Q: How does a small protein cover a surface of exposed hydrophobic side chains, bordered by charges and a strand edge with unpaired backbone groups? The target is the beta-subunit of bacterial integration host factor, and the binder has 73 residues.

The target sequence is MTKSELIDAIAGRGELTKARAELVVNCVFDAMTQALQRNEGIEIRGFGSFTVRPYKPYSGRNPRTGQPVPVPAKRLPFFKVGKELKELVNASRAYAISGDDDDEDEDDEESDDE

The starting binder is EPPSETGVIIDAEKGLIRIGGRIIRVSKSFLKAFISALRKAYIEFEKSIKEDDDEDEEERNAAFAEALLALAQ

Co-folded model of the target and the binder:
């Protein structure tokens, strides 16, 4: 998905001009980026929330030299799906995935009590 | 209670975006369209990686957050 595709979707659904949608989208994303850079949260009601959390460090490799390159713990944005969005996601998948009932019998004939 | 003056809140029912201590009023219909487009984008993103590894929902959501915020660049 590109920013232009998002802007087009908003303009089409809201009967808004593309230029106006672009202005607000840019403003919103700039504000979101700045908030996360300050370790501040973002809440979008009806969608979800964004937080900044430390991500564990790991070792990478420099592909040119093959030397190990430590990658320190980073602060990365994490998105938490809101309840409403989670329900929409489940509904958009296929509806009837309720299969869980394959309780195969367990055969165990090793008891020898007699 | 006066709420925190940090972070960003988007509330389509109230037609506002709060950025830090500032409140910016935006049309309710625009914000509803914005949120609807975000929901659709998330659903399409989740479907595009569904076959890879469905057990790592937190990792998928972190990837979505990075991809969405990259649009700000």
């Amino acid at each position: 998905m590109t920013k232009s595709e998002l802007i087009d979707a908003i303009a089409g659904r809201g009967e808004l001009t593309k230029a106006r949608a672009e202005l607000v989208v840019n403003c919103v994303f700039d504000a979101m980026t700045q908030a996360l850079q300050r370790n501040e949260g973002i809440e979008i009601r009806g969608f979800g929330s964004f937080t900044v959390r430390p991500y564990k460090p790991y070792s990478g490799r420099n592909p040119r030299t093959g030397q190990p390159v430590p990658v320190p713990a980073k602060r990365l944005p994490f998105f938490k799906v809101g309840k409403e969005l989670k329900e929409l996601v489940n509904a958009s998948r296929a509806y009837a995935i309720s299969g869980d009932d394959d309780d195969e019998d367990e055969d165990d004939e090793e008891s020898d009590d007699e | 209670e006066p709420p925190s003056e940090t972070g960003v809140i988007i509330d389509a029912e109230k037609g506002l975006i709060r950025i830090g201590g500032r409140i910016i009023r935006v049309s309710k219909s625009f914000l509803k369209a914005f949120i609807s487009a975000l929901r659709k984008a998330y659903i399409e993103f989740e479907k595009s990686i569904k076959e890879d590894d469905d057990e790592d929902e937190e990792e998928r959501n972190a990837a979505f957050a990075e991809a969405l915020l990259a649009l700000a660049q």

A: In the starting model, the binder's first strand pairs with that edge while two helices cover the hydrophobic surface. All structures and outcomes here are computed from modelled interfaces, not measured. Each design is compared with the parent sequence, the best one so far.

Q: My colleague thinks F30M+A37I binds more poorly than the parent sequence. Is that so?

A: No, predicted binding is comparable, so the parent stays. In the binder's first helix, M30 keeps phenylalanine's contacts with target I10, L16, A21 and V24, and adds R20. I37 rests against target L6, A9 and I10, which alanine only grazes, without evident benefit.

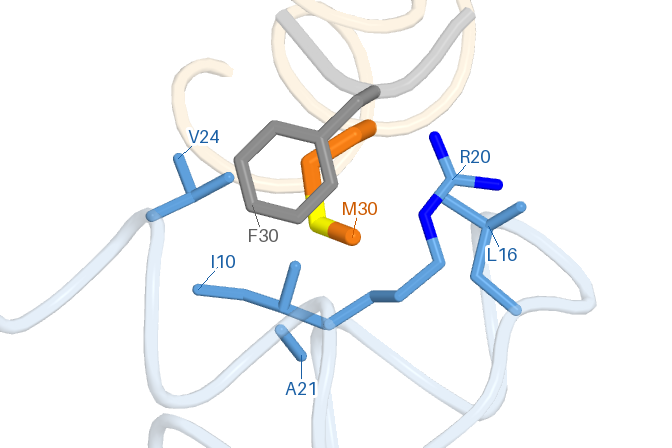
F30M beside target I10, L16, A21 and V24, with the old side chain gray, the new one orange and target residues blue. The close-ups each come from a single predicted structure, whose polar contacts are dashed; the text follows the consensus of the predictions, so the two can differ.

Q: Is F34M a poorer binder?

A: No, it is predicted to be equivalent. Binder F34 touches target I10, V25, V28 and F29, while methionine keeps only I10. That broad aromatic contact appears dispensable here.

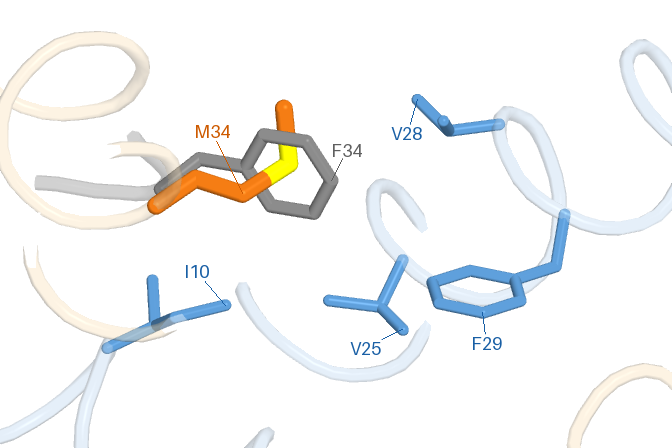
F34M with target I10, V25, V28 and F29.

Q: What is the expected outcome of G7I+A37K?

A: Likely comparable to the parent. In the binder's opening loop, I7 trades glycine's hydrogen bond to target E40 for packing there and a backbone bond to G41. K37 lies against target L6 and A9, presumably through its hydrocarbon stem.

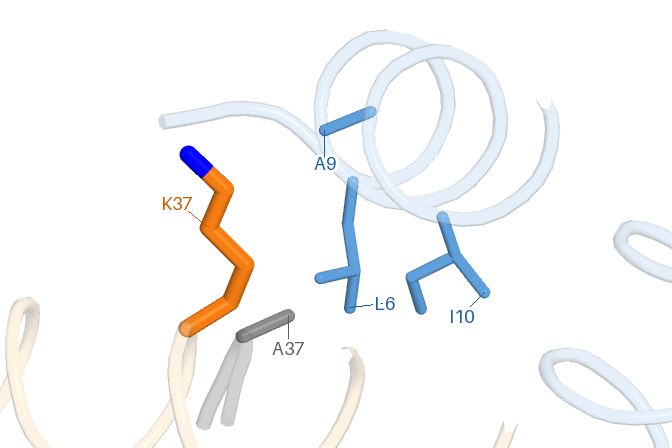
A37K with target L6, A9 and I10.

Q: Does Y42W+E59N strengthen, weaken or preserve binding?

A: It preserves it, by this prediction. The larger ring at binder position 42 still meets target F47, F79, V81 and L85, but misses V89. N59, in the second helix, gives up only a glancing contact with target Y55.

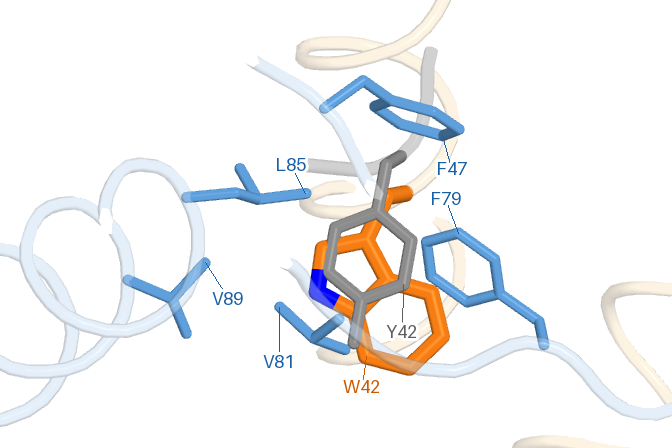
Y42W with target F47, F79, V81, L85 and V89.

Q: Does R39S+E59K retain less affinity?

A: No, predicted affinity is about the same. Binder R39 hydrogen-bonds to the backbone of target G46 and lies along L85 and L88; short serine loses the bond and scarcely reaches the leucines. K59 finds no lasting partner. A new salt bridge from binder E58 to target R53 may compensate.

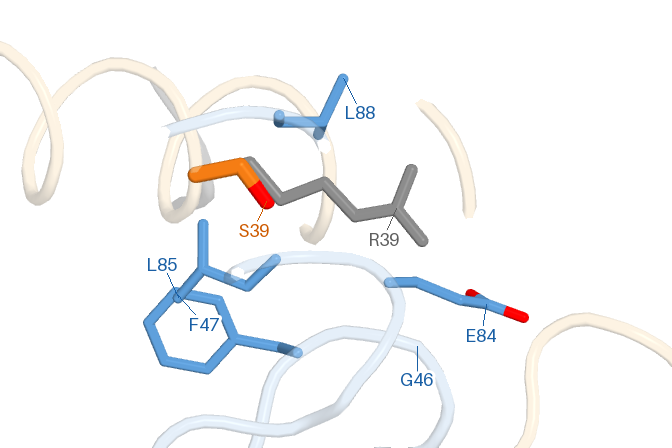
R39S with target G46, F47, L85 and L88.

Q: Is my colleague right that I9R+E66Y binds more poorly?

A: No, the models give comparable binding. On the binder's first strand, R9 forms a salt bridge with target E43, which isoleucine only brushes. Y66 loses glutamate's contact with target P77, so gain and loss may cancel.

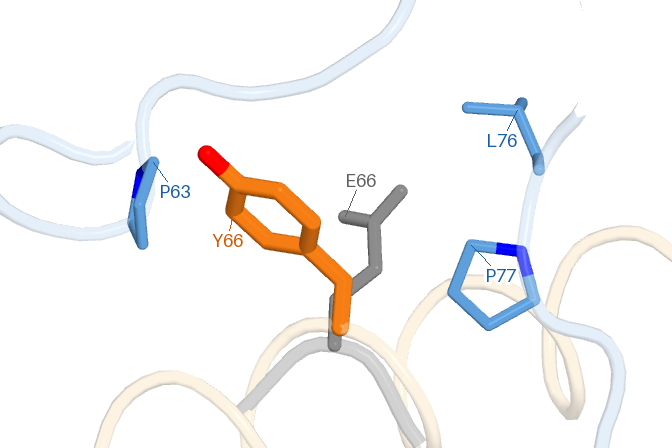
E66Y with target L76 and P77.

Q: Is A37L+K47R a poorer binder than the parent sequence?

A: No, an equivalent one in the prediction. Binder L37 reaches target L6, A9, I10 and R13, while R47 loses a marginal contact with target S92. Extra hydrophobic bulk at 37 again brings no evident gain.

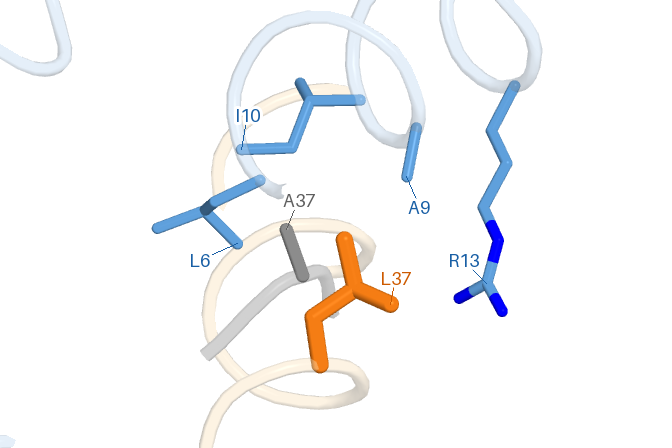
A37L with target L6, A9, I10 and R13.

Q: What should we expect from A33L+R39N?

A: Predicted binding is comparable. Binder L33 keeps alanine's contact with target R13 but loses I10. Asparagine, though shorter than arginine and neutral, preserves the bond to target G46 and the packing against L85 and L88.

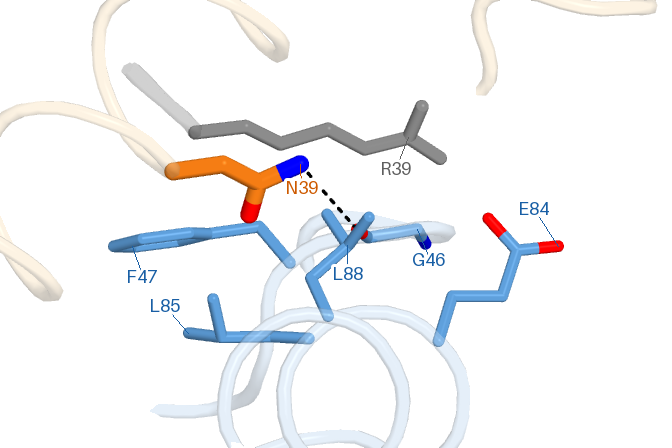
R39N with target G46, L85 and L88.

Q: What is your best estimate for V8Y+L71Y?

A: It weakens binding, by this estimate, and is dropped. Binder Y8 hydrogen-bonds to target E40 but loses valine's packing on A31 and backbone bond to G41. Y71, ending the second helix, adds contacts with target M1 and L6. Disturbed strand pairing is a plausible cause, though neither replacement is isolated.

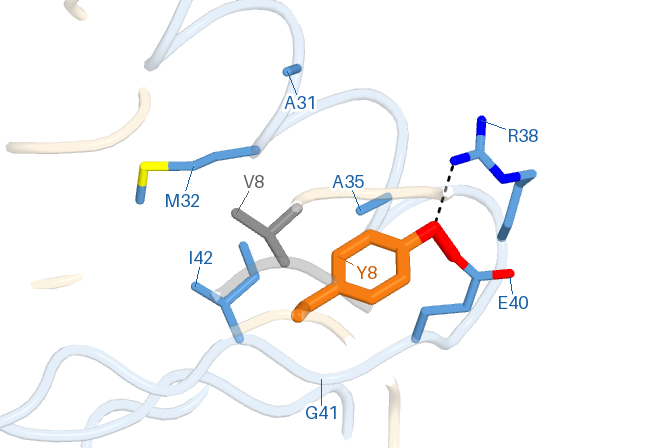
V8Y with target A31, E40, G41 and I42.

Q: Does Y42K+L71M retain less affinity?

A: No, computed affinity holds. Binder K42 keeps only target L85 from tyrosine's hydrophobic patch. M71 still touches target T2, K3 and F29 but loses the hydrogen bond to K3. The contacts do not explain this tolerance.

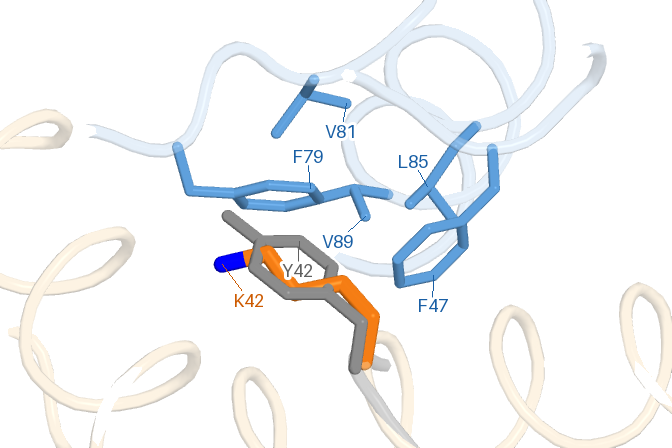
Y42K with target F47, F79, V81, L85 and V89.

Q: My colleague expects A65D to bind more poorly. Do you agree?

A: Yes, the prediction supports your colleague. Binder A65, in the second helix, nestles against target F50, P77 and F78. Aspartate loses F78, and the salt bridge from binder E46 to target R93 also disappears. Shielding a carboxylate from water among nonpolar rings is probably costly.

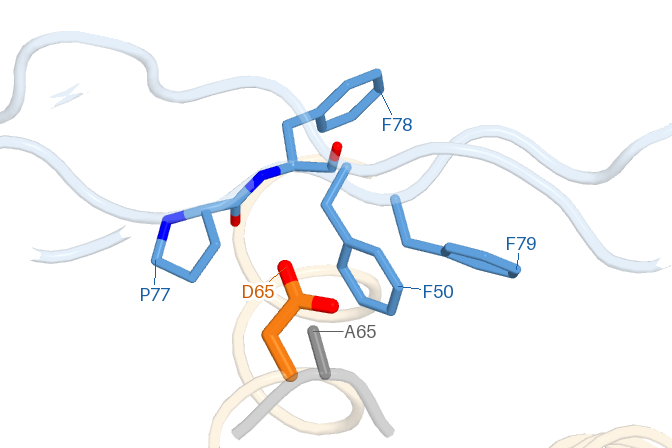
A65D with target F50, P77 and F78.

Q: Is F30I+A37P a poorer binder?

A: No, it is modelled as equivalent. Binder I30 keeps only target L16 from the phenylalanine's contacts, and P37 touches target L6 and A9. Proline usually strains a helix, but no net penalty shows.

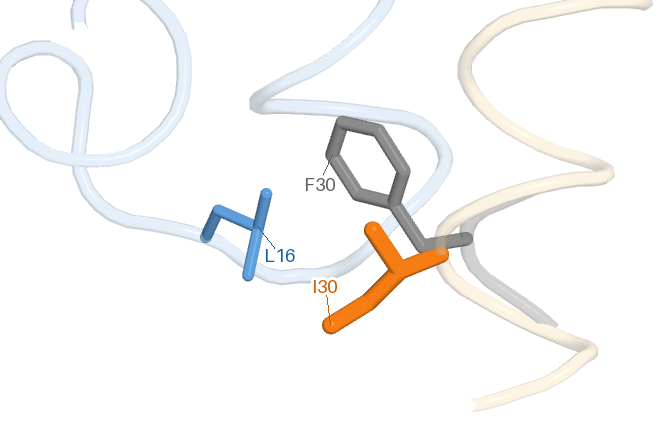
F30I near target L16, with the old binder laid onto the new pose.

Q: What is the expected outcome of Y42M+L68W?

A: Likely impaired relative to the parent. Binder M42 loses target V81 and V89. W68 adds target M32 and F47 to leucine's F29 and F50. Since designs with tryptophan or lysine at 42 hold up, crowding at 68 is the likelier cause, though unproven.

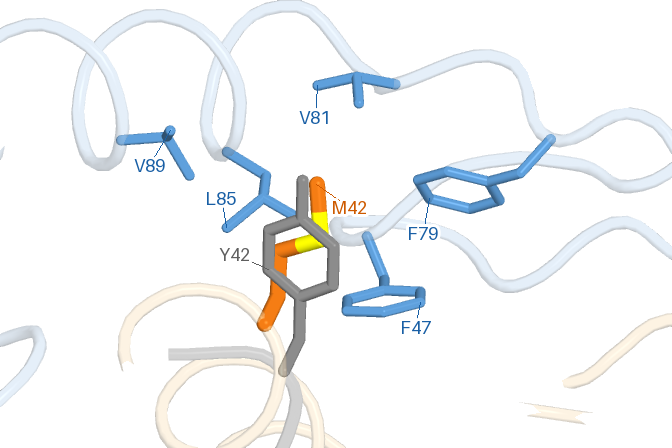
Y42M with target F47, F79, V81, L85 and V89.

Q: Does I10W+A72G strengthen, weaken or preserve binding?

A: It weakens it, as predicted here. Binder W10 keeps the backbone bonds to target E43 and R45 and adds packing on V28 and M32, but neighboring binder D11 loses its salt bridge to R45. G72 largely gives up alanine's contact with target F29. Either replacement could be responsible.

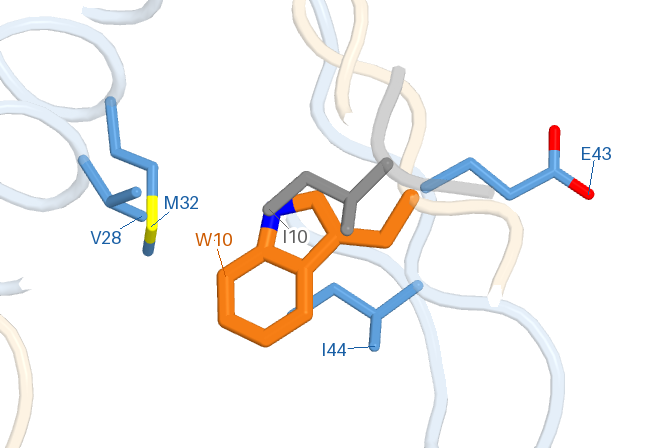
I10W with target V28, M32, E43 and I44.

Q: Does D11K retain less affinity?

A: Yes, it is predicted to retain less. Binder D11 pairs with positively charged target R45, whereas lysine makes no stable contact. Binder T6 and G7 also let go of target E40, suggesting that reversing the charge unsettles the strand.

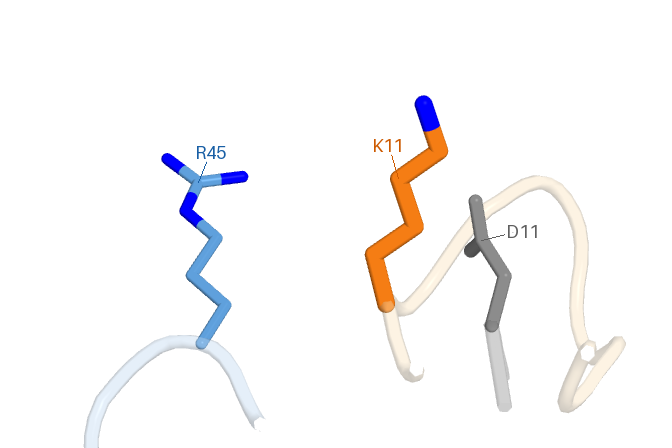
D11K with target R45.

Q: My colleague thinks A37E+F64I binds more poorly. What is your opinion?

A: No, it is predicted to bind more strongly and becomes the parent sequence. Binder E37 lies against target L6, A9 and I10 and forms a salt bridge with R13. I64 keeps target F79 but loses F47, and binder E58 gains target R53 and Y55. Other replacements at 37 offer packing without that salt bridge, so the charge may help, but F64I could contribute too.

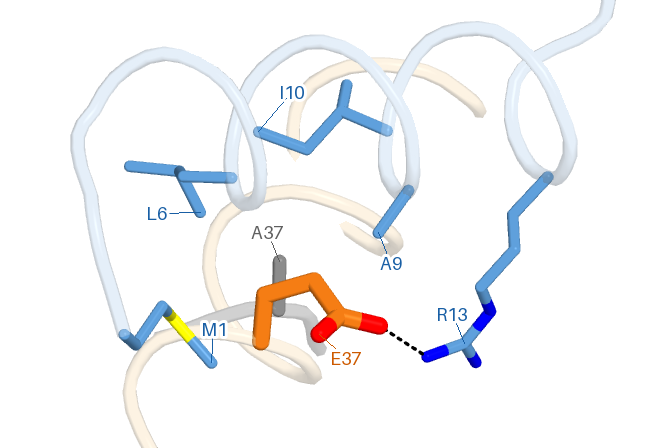
A37E with target L6, A9, I10 and R13.

Q: Is E1S+E57D a poorer binder than this new parent?

A: No, it is a better binder in the prediction, and both replacements carry forward. Neither the binder's first residue nor position 57 holds a steady target contact in the parent or this design, so the contacts leave the gain unexplained.

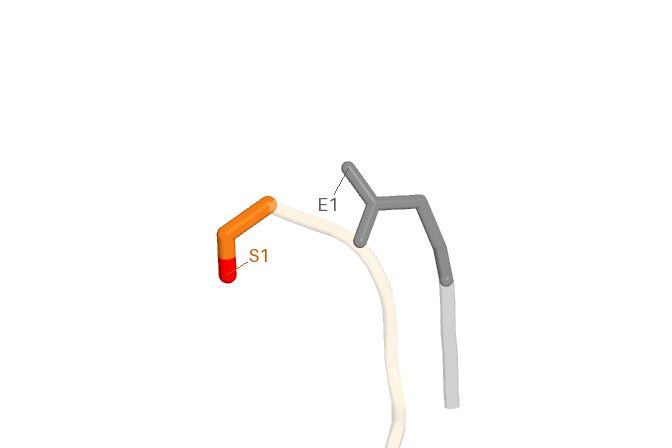
E1S, with the old binder laid onto the new pose and no target residue close enough to draw.

Q: What is the expected outcome of E55I?

A: Likely improved, making it the parent sequence. Binder position 55, in the loop between the helices, has no persistent target contact before or after. Neighboring D56 gains packing and a hydrogen bond with target Y55, although binder N61 and I64 lose contacts with target F79. The effect is probably indirect, perhaps through loop shape.

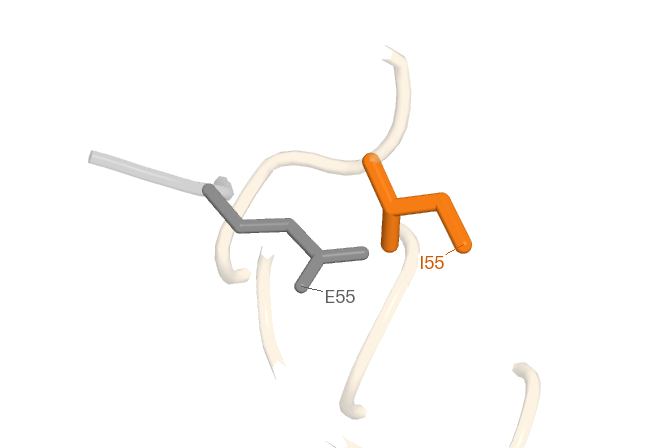
E55I, with the old binder laid onto the new pose and no target residue near enough to show.

Q: And your best estimate for I9L+A33M?

A: It weakens binding, by this estimate, so the parent stays. Binder L9 sits more closely against target E43, and M33 keeps alanine's contacts with target I10 and R13. The contacts offer no clear reason for the decline.

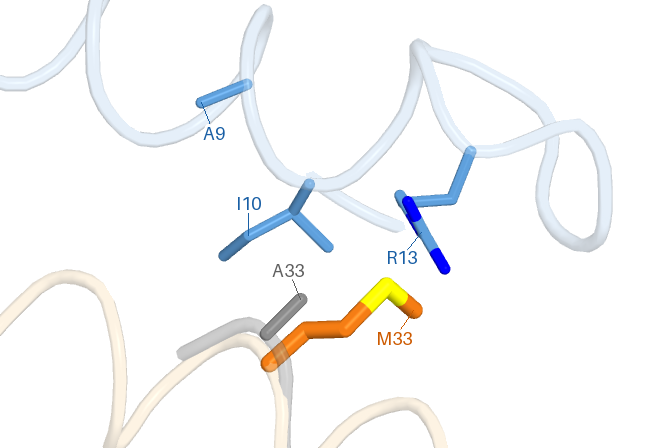
A33M with target A9, I10 and R13.

Q: Which design is best overall?

A: The one carrying E1S+A37E+E55I+E57D+F64I. Its predicted binding is far better than the starting binder's, with a confidently modelled interface.

Its sequence is SPPSETGVIIDAEKGLIRIGGRIIRVSKSFLKAFISELRKAYIEFEKSIKEDDDIDDEERNAAIAEALLALAQ

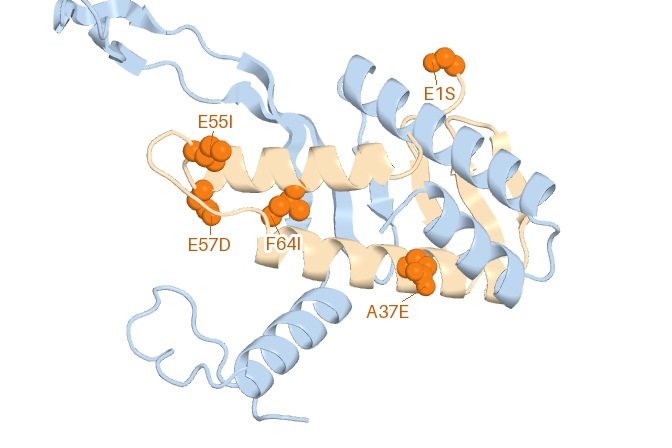
The final complex, with the target pale blue, the binder pale orange and changed side chains as orange spheres.

Q: What does this target want from a binder?

A: The predictions favor a strand paired with target G41, E43 and R45, with compact hydrophobic residues at binder positions 8 and 10. They favor acids facing the target's arginines, most clearly D11 against R45, and more tentatively E37 against R13.

On the helices, they favor small, nonpolar A65 against target F50 and P77, with leucine at 68. Binder F30, F34, R39 and Y42 cover much of the hydrophobic surface but tolerate the smaller replacements tried in several designs. Isoleucine at 55 helps without any steady contact.

The clearest things to avoid are a positive charge at 11 and an acid at 65. Large aromatics at 8, 10, 68 and 71 are also suspect, although each appears only alongside another replacement.